The target is the bacterial ribonuclease VapC.

Target sequence: MTWLLDGNVLLALQIDSHIHHDRVHRWFGQLKKDRFATCAITQGTLIRMHMRTAVDTSSVAAWTALEQIIQHPKHEWWGNDLSYLEVPHRHLQGSGQVTDAWLAELARRYGGKLATMDSGLSTLHQDVAKLIPL

Starting nanobody, numbered sequentially along the chain: DVQLVESGGGLVQAGGSLRLSCAASGFTFDDYVMYWGRQAPGKGREWVSGIAADDDLKAYASSVKGRFTISRDNAKNTLYLQMNNLKPEDTALYYCARLRTPDGPMNIDYWGQGTQVTVSS

The predicted pose of the binder on its target:
Amino acid sequence: MTWLLDGNVLLALQIDSHIHHDRVHRWFGQLKKDRFATCAITQGTLIRMHMRTAVDTSSVAAWTALEQIIQHPKHEWWGNDLSYLEVPHRHLQGSGQVTDAWLAELARRYGGKLATMDSGLSTLHQDVAKLIPL
Amino acid sequence: DVQLVESGGGLVQAGGSLRLSCAASGFTFDDYVMYWGRQAPGKGREWVSGIAADDDLKAYASSVKGRFTISRDNAKNTLYLQMNNLKPEDTALYYCARLRTPDGPMNIDYWGQGTQVTVSS
Repeated sequence: MTWLLDGNVLLALQIDSHIHHDRVHRWFGQLKKDRFATCAITQGTLIRMHMRTAVDTSSVAAWTALEQIIQHPKHEWWGNDLSYLEVPHRHLQGSGQVTDAWLAELARRYGGKLATMDSGLSTLHQDVAKLIPL
Repeated sequence: DVQLVESGGGLVQAGGSLRLSCAASGFTFDDYVMYWGRQAPGKGREWVSGIAADDDLKAYASSVKGRFTISRDNAKNTLYLQMNNLKPEDTALYYCARLRTPDGPMNIDYWGQGTQVTVSS
């Protein structure tokens, strides 16, 4: 099984002082033979949030955090040409759900799962999105 | 009492080969992702290669891909780096490192003292 990690999960893994650091590390340590993935959107989210919230908000530190993630031997790059026109959208009720729906569809196309700390995302996309337990 | 001890460094001519070893003790070696890193004189640390706990998955820096091979022997608690077609720019202190949590993706929490590799032109 391969898990697409949303950007907030990636941030929590990278920042020792993140309020969810231990939660996400415990979950990741239990995956054993499972792999994890990133895509352009989740990598971009990591960089932006690192530059906003990390102890060192420099771009050099943010790209270093990204390098550490992609160097991991279990990392998969999920490149794609998925248009938003291909994303199932009739049930979306707010603009804040648009990126989540795209990430969920990417996970479906790769035959994987989407790991998140957002309970709304996991509820809306129950077939592929899984909430990381507390 | 986590210990990582590197060996196998030395002086070699360009185009030559070396095999580095890292003896691990004080933890359950089989559970951890292991890295090789290096530090050239006057430069920062550079990641070189990583290997998953079950050794099915390996990753390499672009500068060494095709020339270096990471491996592990879990029965001997030993990590290896086979370095072929060495170049003067490979001259560095080479160290092995352990990731912070078993099978975790992120931070290094222990590394060895390193073994010196010097490649003469």

All structures and effects on binding described here are computed, not measured, and reflect how a structure prediction model judges the interface.

## Mutant 1: Lys58→Thr

Variant Lys58→Thr shows essentially no change in predicted affinity from the template, meaning the best design so far, here the starting nanobody. In the binder's CDR2, lysine and threonine alike only graze target Pro73. Binder Thr101 loses its hydrogen bond to target His25 at no evident cost. The template keeps Lys58.

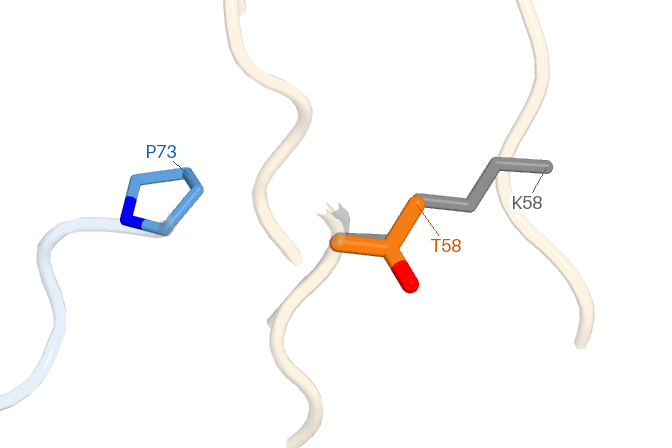
Lys58→Thr beside target Pro73, with the old side chain gray, the new one orange and target residues blue. In every panel, a dashed line is a polar contact in that particular model; some don't hold up in repeat predictions, and the text doesn't count them.

## Mutant 2: Lys58→Ala

Once Lys58→Ala is made, the binder is expected to grip the target about as tightly as the template does. The faint contact with target Pro73 disappears, as do binder Gly104's backbone hydrogen bond to target His72 and binder Met106's contact with target Gln14. The lysine side chain appears to contribute little, and the template is unchanged.

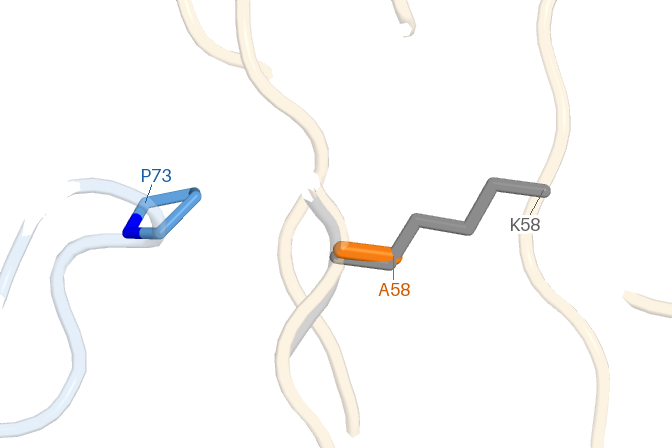
Lys58→Ala beside target Pro73.

## Mutant 3: Asp54→Asn/Leu57→Ala/Asp103→Tyr

Asp54→Asn/Leu57→Ala/Asp103→Tyr, compared with the template, is predicted to enhance affinity. In CDR2, Asn54 gives up a glancing contact with target Lys33. Leu57 lies against target Arg35, Pro73 and Lys74, whereas alanine reaches only Pro73, and binder Ala52 now meets Lys74. In CDR3, Tyr103 trades a salt bridge with target Lys74 for light contact with target Phe28 and Gly29, while binder Thr101 loses its hydrogen bond to target His25.

Less bulk may let CDR2 settle better, but no single substitution can be credited. All three pass into the new template.

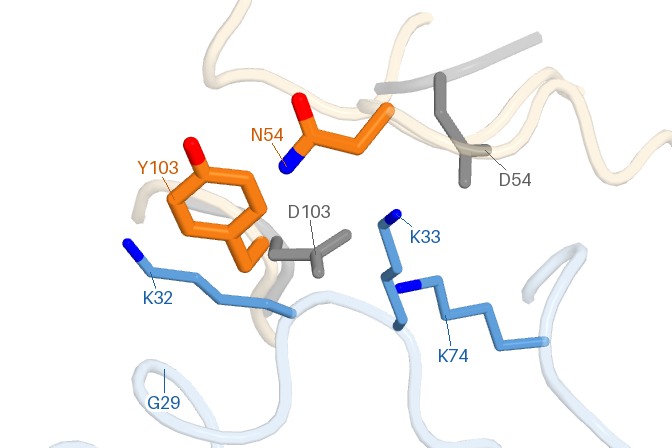
Asp103→Tyr/Asp54→Asn with target Gly29, Lys32, Lys33 and Lys74.

## Mutant 4: Asn107→Arg

The Asn107→Arg variant is modelled as a better binder than the template. This CDR3 position exchanges a hydrogen bond to target Asp16 for packing against target Gln68. Along the loop, Thr101 gains contact with target Phe28, Pro105 meets target Gln14, and the Gly104 backbone bonds to target His25, although Ala52 in CDR2 leaves target Pro73. The longer side chain may help seat the whole loop, and its positive charge should suit the nearby aspartate. Arg107 is carried forward.

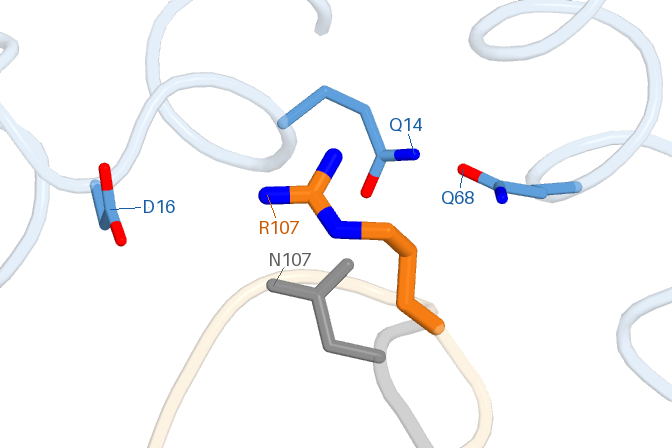
Asn107→Arg with target Gln14, Asp16 and Gln68.

## Mutant 5: Lys58→Phe

The prediction for Lys58→Phe is affinity-neutral. The aromatic ring skims target Pro73 just as lysine does. Binder Ala57 picks up target Lys74, while binder Thr101 parts from target Phe28. With threonine, alanine and phenylalanine all tolerated, position 58 seems peripheral to the interface. Lys58 stays.

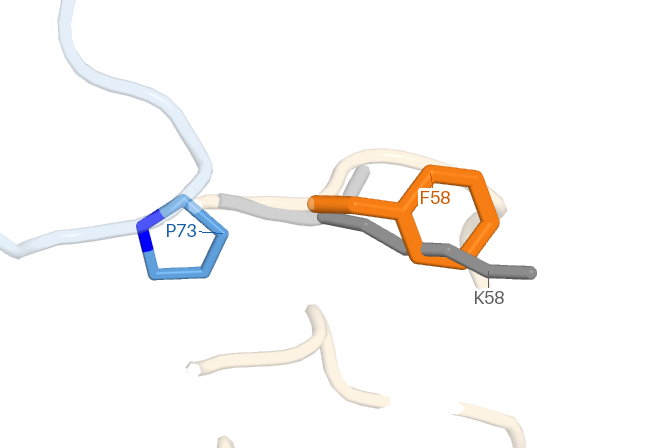
Lys58→Phe beside target Pro73.

## Mutant 6: Gly50→Tyr

Variant Gly50→Tyr shows a large loss in predicted affinity relative to the template. Gly50, in CDR2, lies just within reach of target Pro73. The mutant cannot be placed reliably on the target, so its contacts are unknown. A plausible reading is that there is no room here for an aromatic ring. Gly50 is retained.

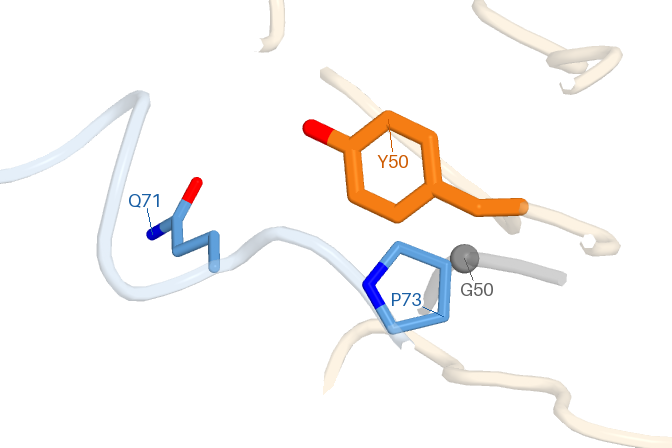
Gly50→Tyr with target Gln71 and Pro73.

## Mutant 7: Asp55→Gly

With Asp55→Gly, the binder is expected to hold the target more tightly than the template does. Asp55 forms a salt bridge with target Lys74, while glycine makes no lasting contact. However, neighbouring binder Asp56 takes over the bridge, binder Ala57 rests against the same lysine, and binder Val33 gains target His72. Glycine's flexibility may let CDR2 present a better-placed carboxylate. This mutant becomes the template.

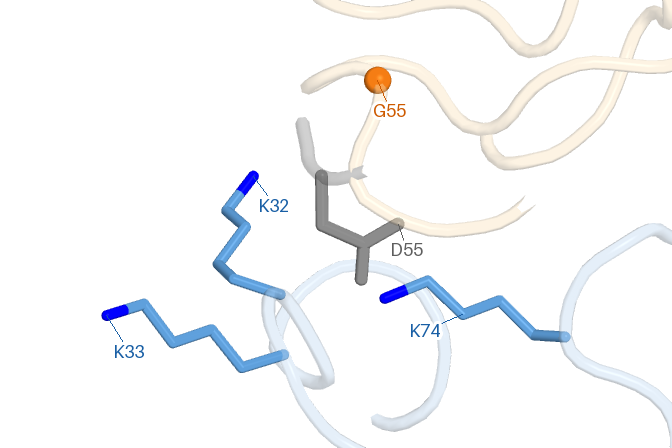
Asp55→Gly with target Lys32, Lys33 and Lys74.

## Mutant 8: Tyr35→Phe/Gly50→Ala/Asn54→His

Tyr35→Phe/Gly50→Ala/Asn54→His is predicted to reduce affinity sharply compared with the template. Tyr35, in CDR1, brushes target Gln68, Gln71, His72 and Pro73, and phenylalanine holds none of these steadily. His54 likewise drops the asparagine's faint contacts with target Lys32, Lys33 and Lys74, while Ala50 makes firmer contact with target Pro73. The missing hydroxyl or crowding by the added methyl could be responsible, but the effects are not separable. None of the substitutions is kept.

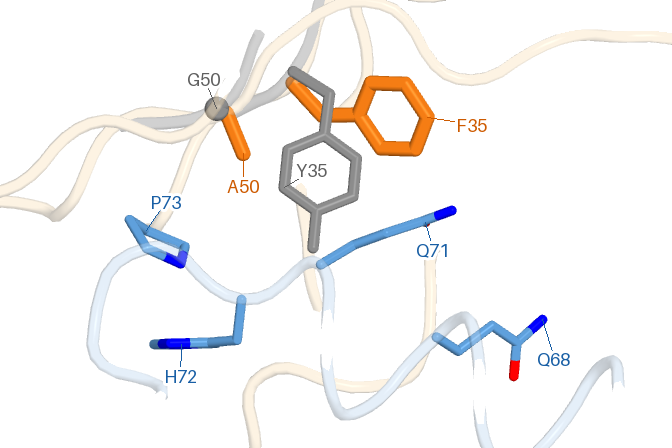
Tyr35→Phe/Gly50→Ala with target Gln68, Gln71, His72 and Pro73.

## Mutant 9: Gly104→Thr

Against this target, the Gly104→Thr variant is computed to be a far worse binder than the template. Glycine bonds through its backbone to target His25, and threonine both hydrogen-bonds to that helical residue and leans on it. Binder Tyr103 gains target Gly29, but Thr101 loses target Phe28, and Pro102 loses both Gly29 and its backbone bond to His25. A side chain here probably distorts the CDR3 turn. Gly104 remains.

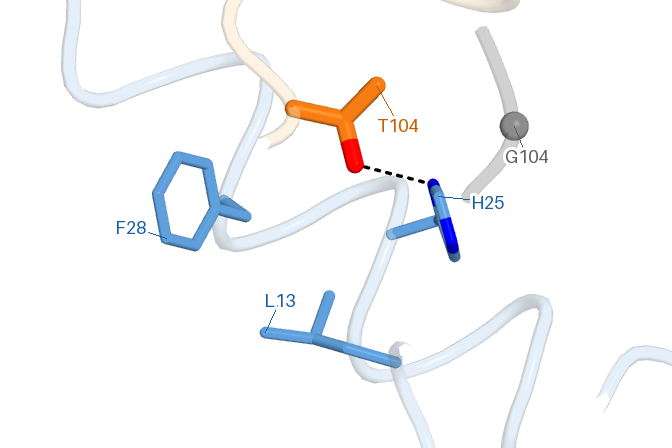
Gly104→Thr with target Leu13, His25 and Phe28, the old binder overlaid on the new pose.

## Mutant 10: Ala57→Val

The computed verdict on Ala57→Val is strongly affinity-reducing. Valine touches target Pro73 and Lys74 just as alanine does, yet binder Asp56 loses its salt bridge to Lys74. Binder Val33 also separates from target His72, and binder Pro102 from target Gly29. The extra bulk may prop CDR2 away from the surface, which would fit the earlier gain when leucine was shortened alongside other substitutions. Ala57 stays.

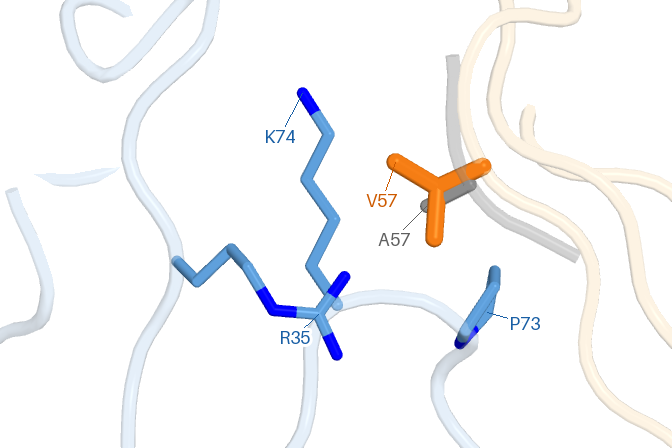
Ala57→Val with target Arg35, Pro73 and Lys74.

## Mutant 11: Ala59→Val/Thr101→Ser/Met106→Gln

Variant Ala59→Val/Thr101→Ser/Met106→Gln shows a large drop in computed affinity from the template. Binder Met106 nestles among target Gln14, Phe28, Phe36, Gln68, Ile69 and His72, with a backbone hydrogen bond to Gln14. Glutamine abandons this pocket and bonds to target His25. Ser101 also bonds to His25 but lacks threonine's contact with Phe28, while Val59 stays on target Pro73.

The binder shifts, breaking the backbone bonds from its Pro102 and Gly104 to target His25 and pulling Pro102 off target Gly29. A polar amide probably suits the largely hydrophobic pocket poorly, though its effect is not isolated. The template stands.

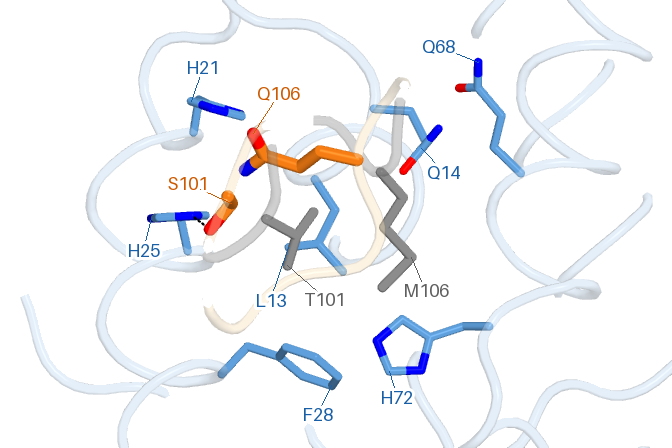
Met106→Gln/Thr101→Ser with target Leu13, Gln14, His21, His25, Phe28, Gln68 and His72.

## Mutant 12: Leu99→Ile

Once Leu99→Ile is made, the binder is predicted to grip far more loosely than the template. This CDR3 position loses a marginal contact with target His72, and binder Pro102 comes away from target Gly29. These small changes do not explain so large an effect, though branching nearer the backbone might disturb the base of the loop. Leu99 is kept.

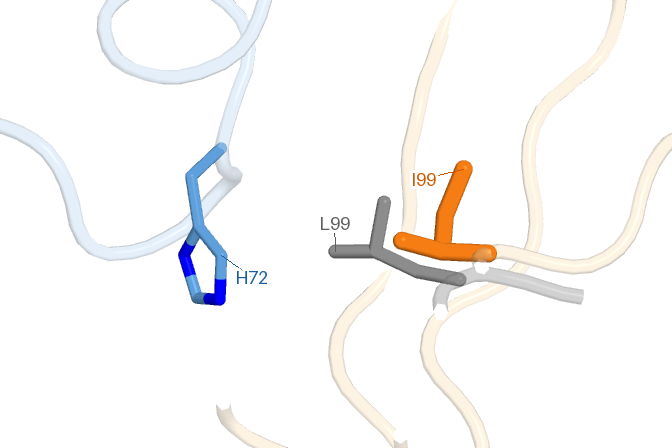
Leu99→Ile beside target His72.

## Mutant 13: Tyr35→Val

Tyr35→Val, set against the template, is predicted to reduce affinity greatly. Valine sustains none of tyrosine's light contacts with target Gln68, Gln71, His72 and Pro73. Binder Val33 loses target His72, Thr101 loses target Phe28, and Pro102 loses its backbone bond to target His25. A salt bridge from binder Arg100 to target Asp16 and contacts from binder Tyr103 to target Gly29 and Lys32 do not compensate. Tyr35 may brace the surrounding loops, and it is retained.

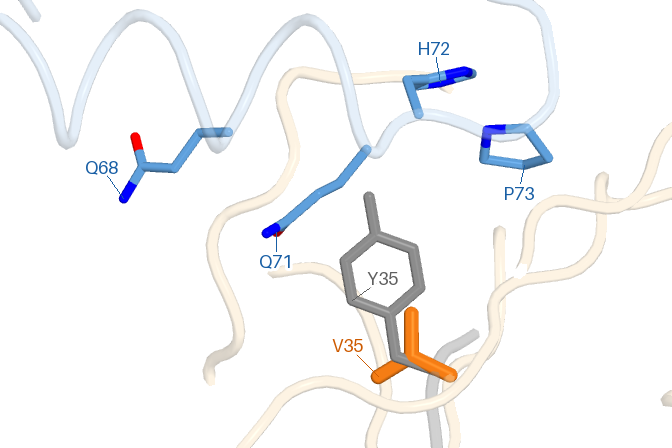
Tyr35→Val with target Gln68, Gln71, His72 and Pro73.

## Mutant 14: Met106→Ile

The Met106→Ile variant is modelled as about as good a binder as the template. Isoleucine keeps the backbone bond to target Gln14 and the contacts with target Phe28, Gln68, Ile69 and His72, swapping packing against Gln14 and Phe36 for Leu13. Binder Arg100 gains a salt bridge to target Asp16, while Val33 loses target His72 and Gly104 its bond to target His25. The pocket seems to accept more than one hydrophobic shape. The template keeps Met106.

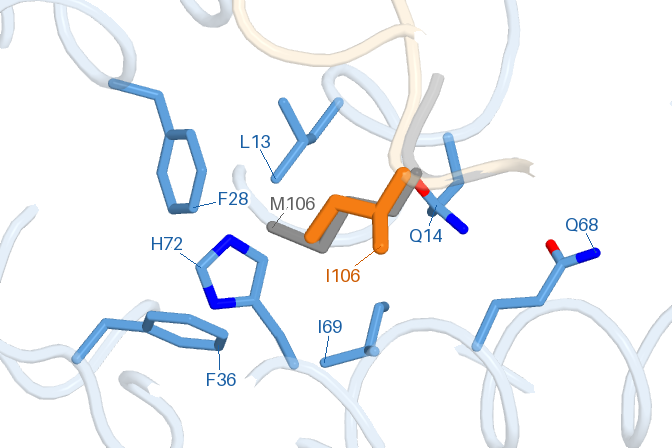
Met106→Ile among target Leu13, Gln14, Phe28, Phe36, Gln68, Ile69 and His72.

## Mutant 15: Tyr35→Phe/Asp56→Glu/Gly104→Leu

The prediction for Tyr35→Phe/Asp56→Glu/Gly104→Leu is strongly affinity-reducing. Phe35 grazes only target Gln71 and Pro73, and Glu56 loses the salt bridge to target Lys74 despite keeping the charge. Leu104 retains the backbone bond to target His25 and adds contacts with target Leu13, Phe28 and His72.

Binder Arg100 and Tyr103 gain target Asp16 and Gly29, respectively, but binder Val33, Thr101 and Pro102 lose their respective links to target His72, Phe28 and His25. The added hydrophobic contact does not rescue the combination, and blame cannot be assigned to one substitution. None is carried forward.

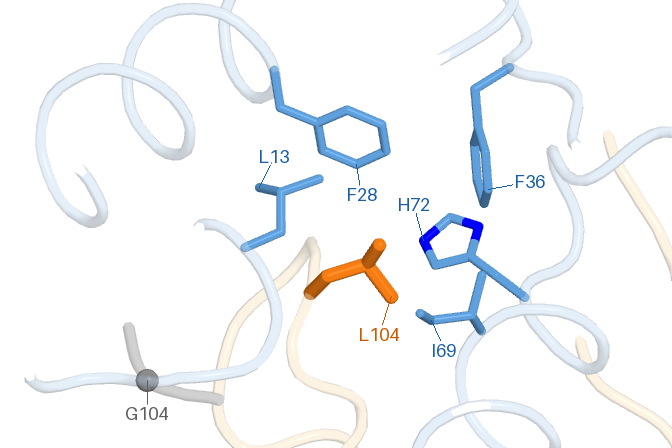
Gly104→Leu with target Leu13, Phe28, Phe36, Ile69 and His72, the old binder overlaid on the new pose.

## Mutant 16: Ala52→His/Ala57→Val/Leu99→His

Variant Ala52→His/Ala57→Val/Leu99→His shows a large loss in predicted affinity. In the template, both alanines lie against target Lys74, Ala57 also meets target Pro73, and Leu99 brushes target His72. No trustworthy arrangement emerges for the mutant complex. Ala57→Val is already damaging alone, so the histidines' share is unknown. The template is unchanged.

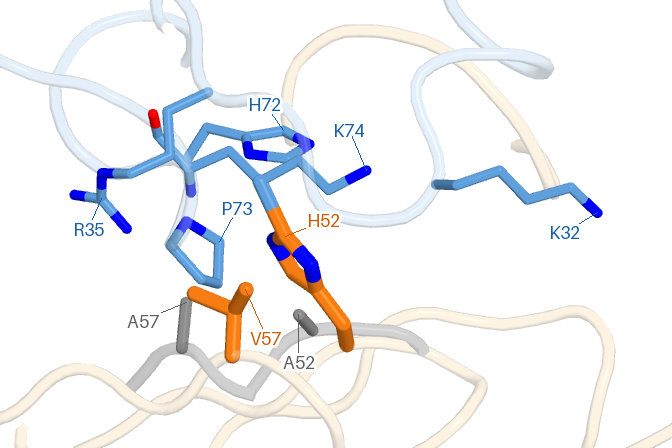
Ala52→His/Ala57→Val with target Lys32, Arg35, His72, Pro73 and Lys74.

## Mutant 17: Tyr35→Ile

With Tyr35→Ile, the binder is expected to hold the target much more loosely than the template does. The light contacts with target Gln68, Gln71, His72 and Pro73 vanish. Binder Pro105 moves from target Gln14 to Phe28 and His72, while binder Thr101 loses target Phe28 and Pro102 loses target Gly29. As with valine, a branched aliphatic residue seems unable to replace tyrosine's support for CDR3. Tyr35 stays.

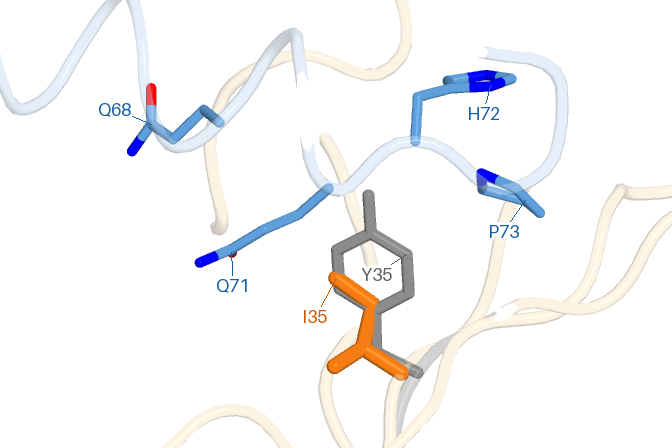
Tyr35→Ile with target Gln68, Gln71, His72 and Pro73.

## Mutant 18: Asp56→Phe

Asp56→Phe, compared with the template, is predicted to reduce affinity severely. Aspartate pairs with target Lys74, a salt bridge that an uncharged ring cannot form. The mutant's placement is too uncertain for contacts to be read, so lost charge and added bulk are only likely causes. Asp56 is retained.

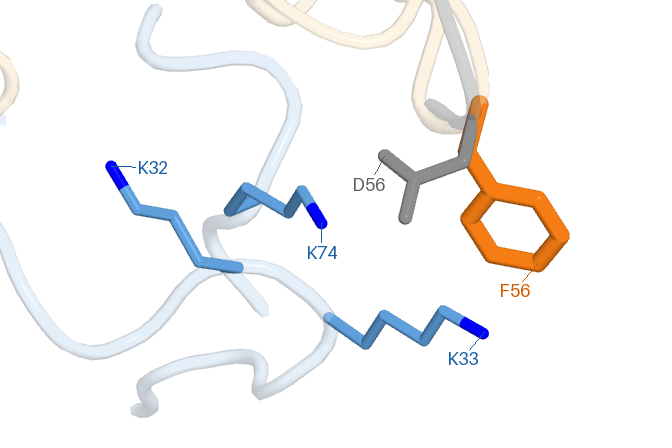
Asp56→Phe with target Lys32, Lys33 and Lys74, the mutant overlaid on the template's pose.

## The best design

The best design carries Asp54→Asn/Asp55→Gly/Leu57→Ala/Asp103→Tyr/Asn107→Arg. It is predicted to bind far better than the starting nanobody, and its interface is modelled with confidence.

Final sequence: DVQLVESGGGLVQAGGSLRLSCAASGFTFDDYVMYWGRQAPGKGREWVSGIAANGDAKAYASSVKGRFTISRDNAKNTLYLQMNNLKPEDTALYYCARLRTPYGPMRIDYWGQGTQVTVSS

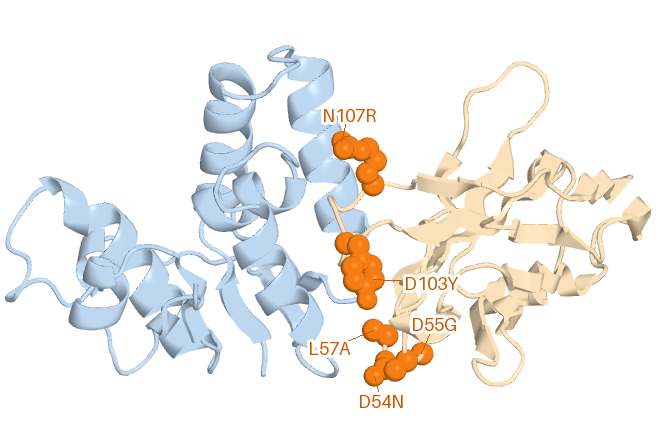
The final complex, with the target pale blue, the binder pale orange and side chains that differ from the start as orange spheres.

## What VapC wants from a binder

In CDR3, the predictions favor a hydrophobic residue at 106, methionine or isoleucine, in the pocket around target Phe28, Ile69 and His72. They favor glycine at 104, in a turn where the Pro102 and Gly104 backbones bond to target His25 and Thr101 lies against target His25 and Phe28. Arginine is preferred over asparagine at 107, where in the final model it touches target Gln68 and forms a salt bridge with target Asp16.

Around target Pro73 and Lys74, the predictions favor small binder residues: Gly50, Ala52, Ala57 and Ala59, although 52 and 59 are never varied alone. Binder Asp56, next to a flexible Gly55, supplies the partner for target Lys74. Binder Val33 and Trp47 cover target Gln71 to Pro73, while binder position 58 tolerates varied side chains.

The predictions argue against added bulk at binder positions 50, 57 and 104, against replacing Asp56 and, less certainly, against a polar residue at 106. They also favor leaving binder Tyr35 and Leu99 alone: both touch the target only lightly, yet every mutant that alters either is predicted to bind far worse.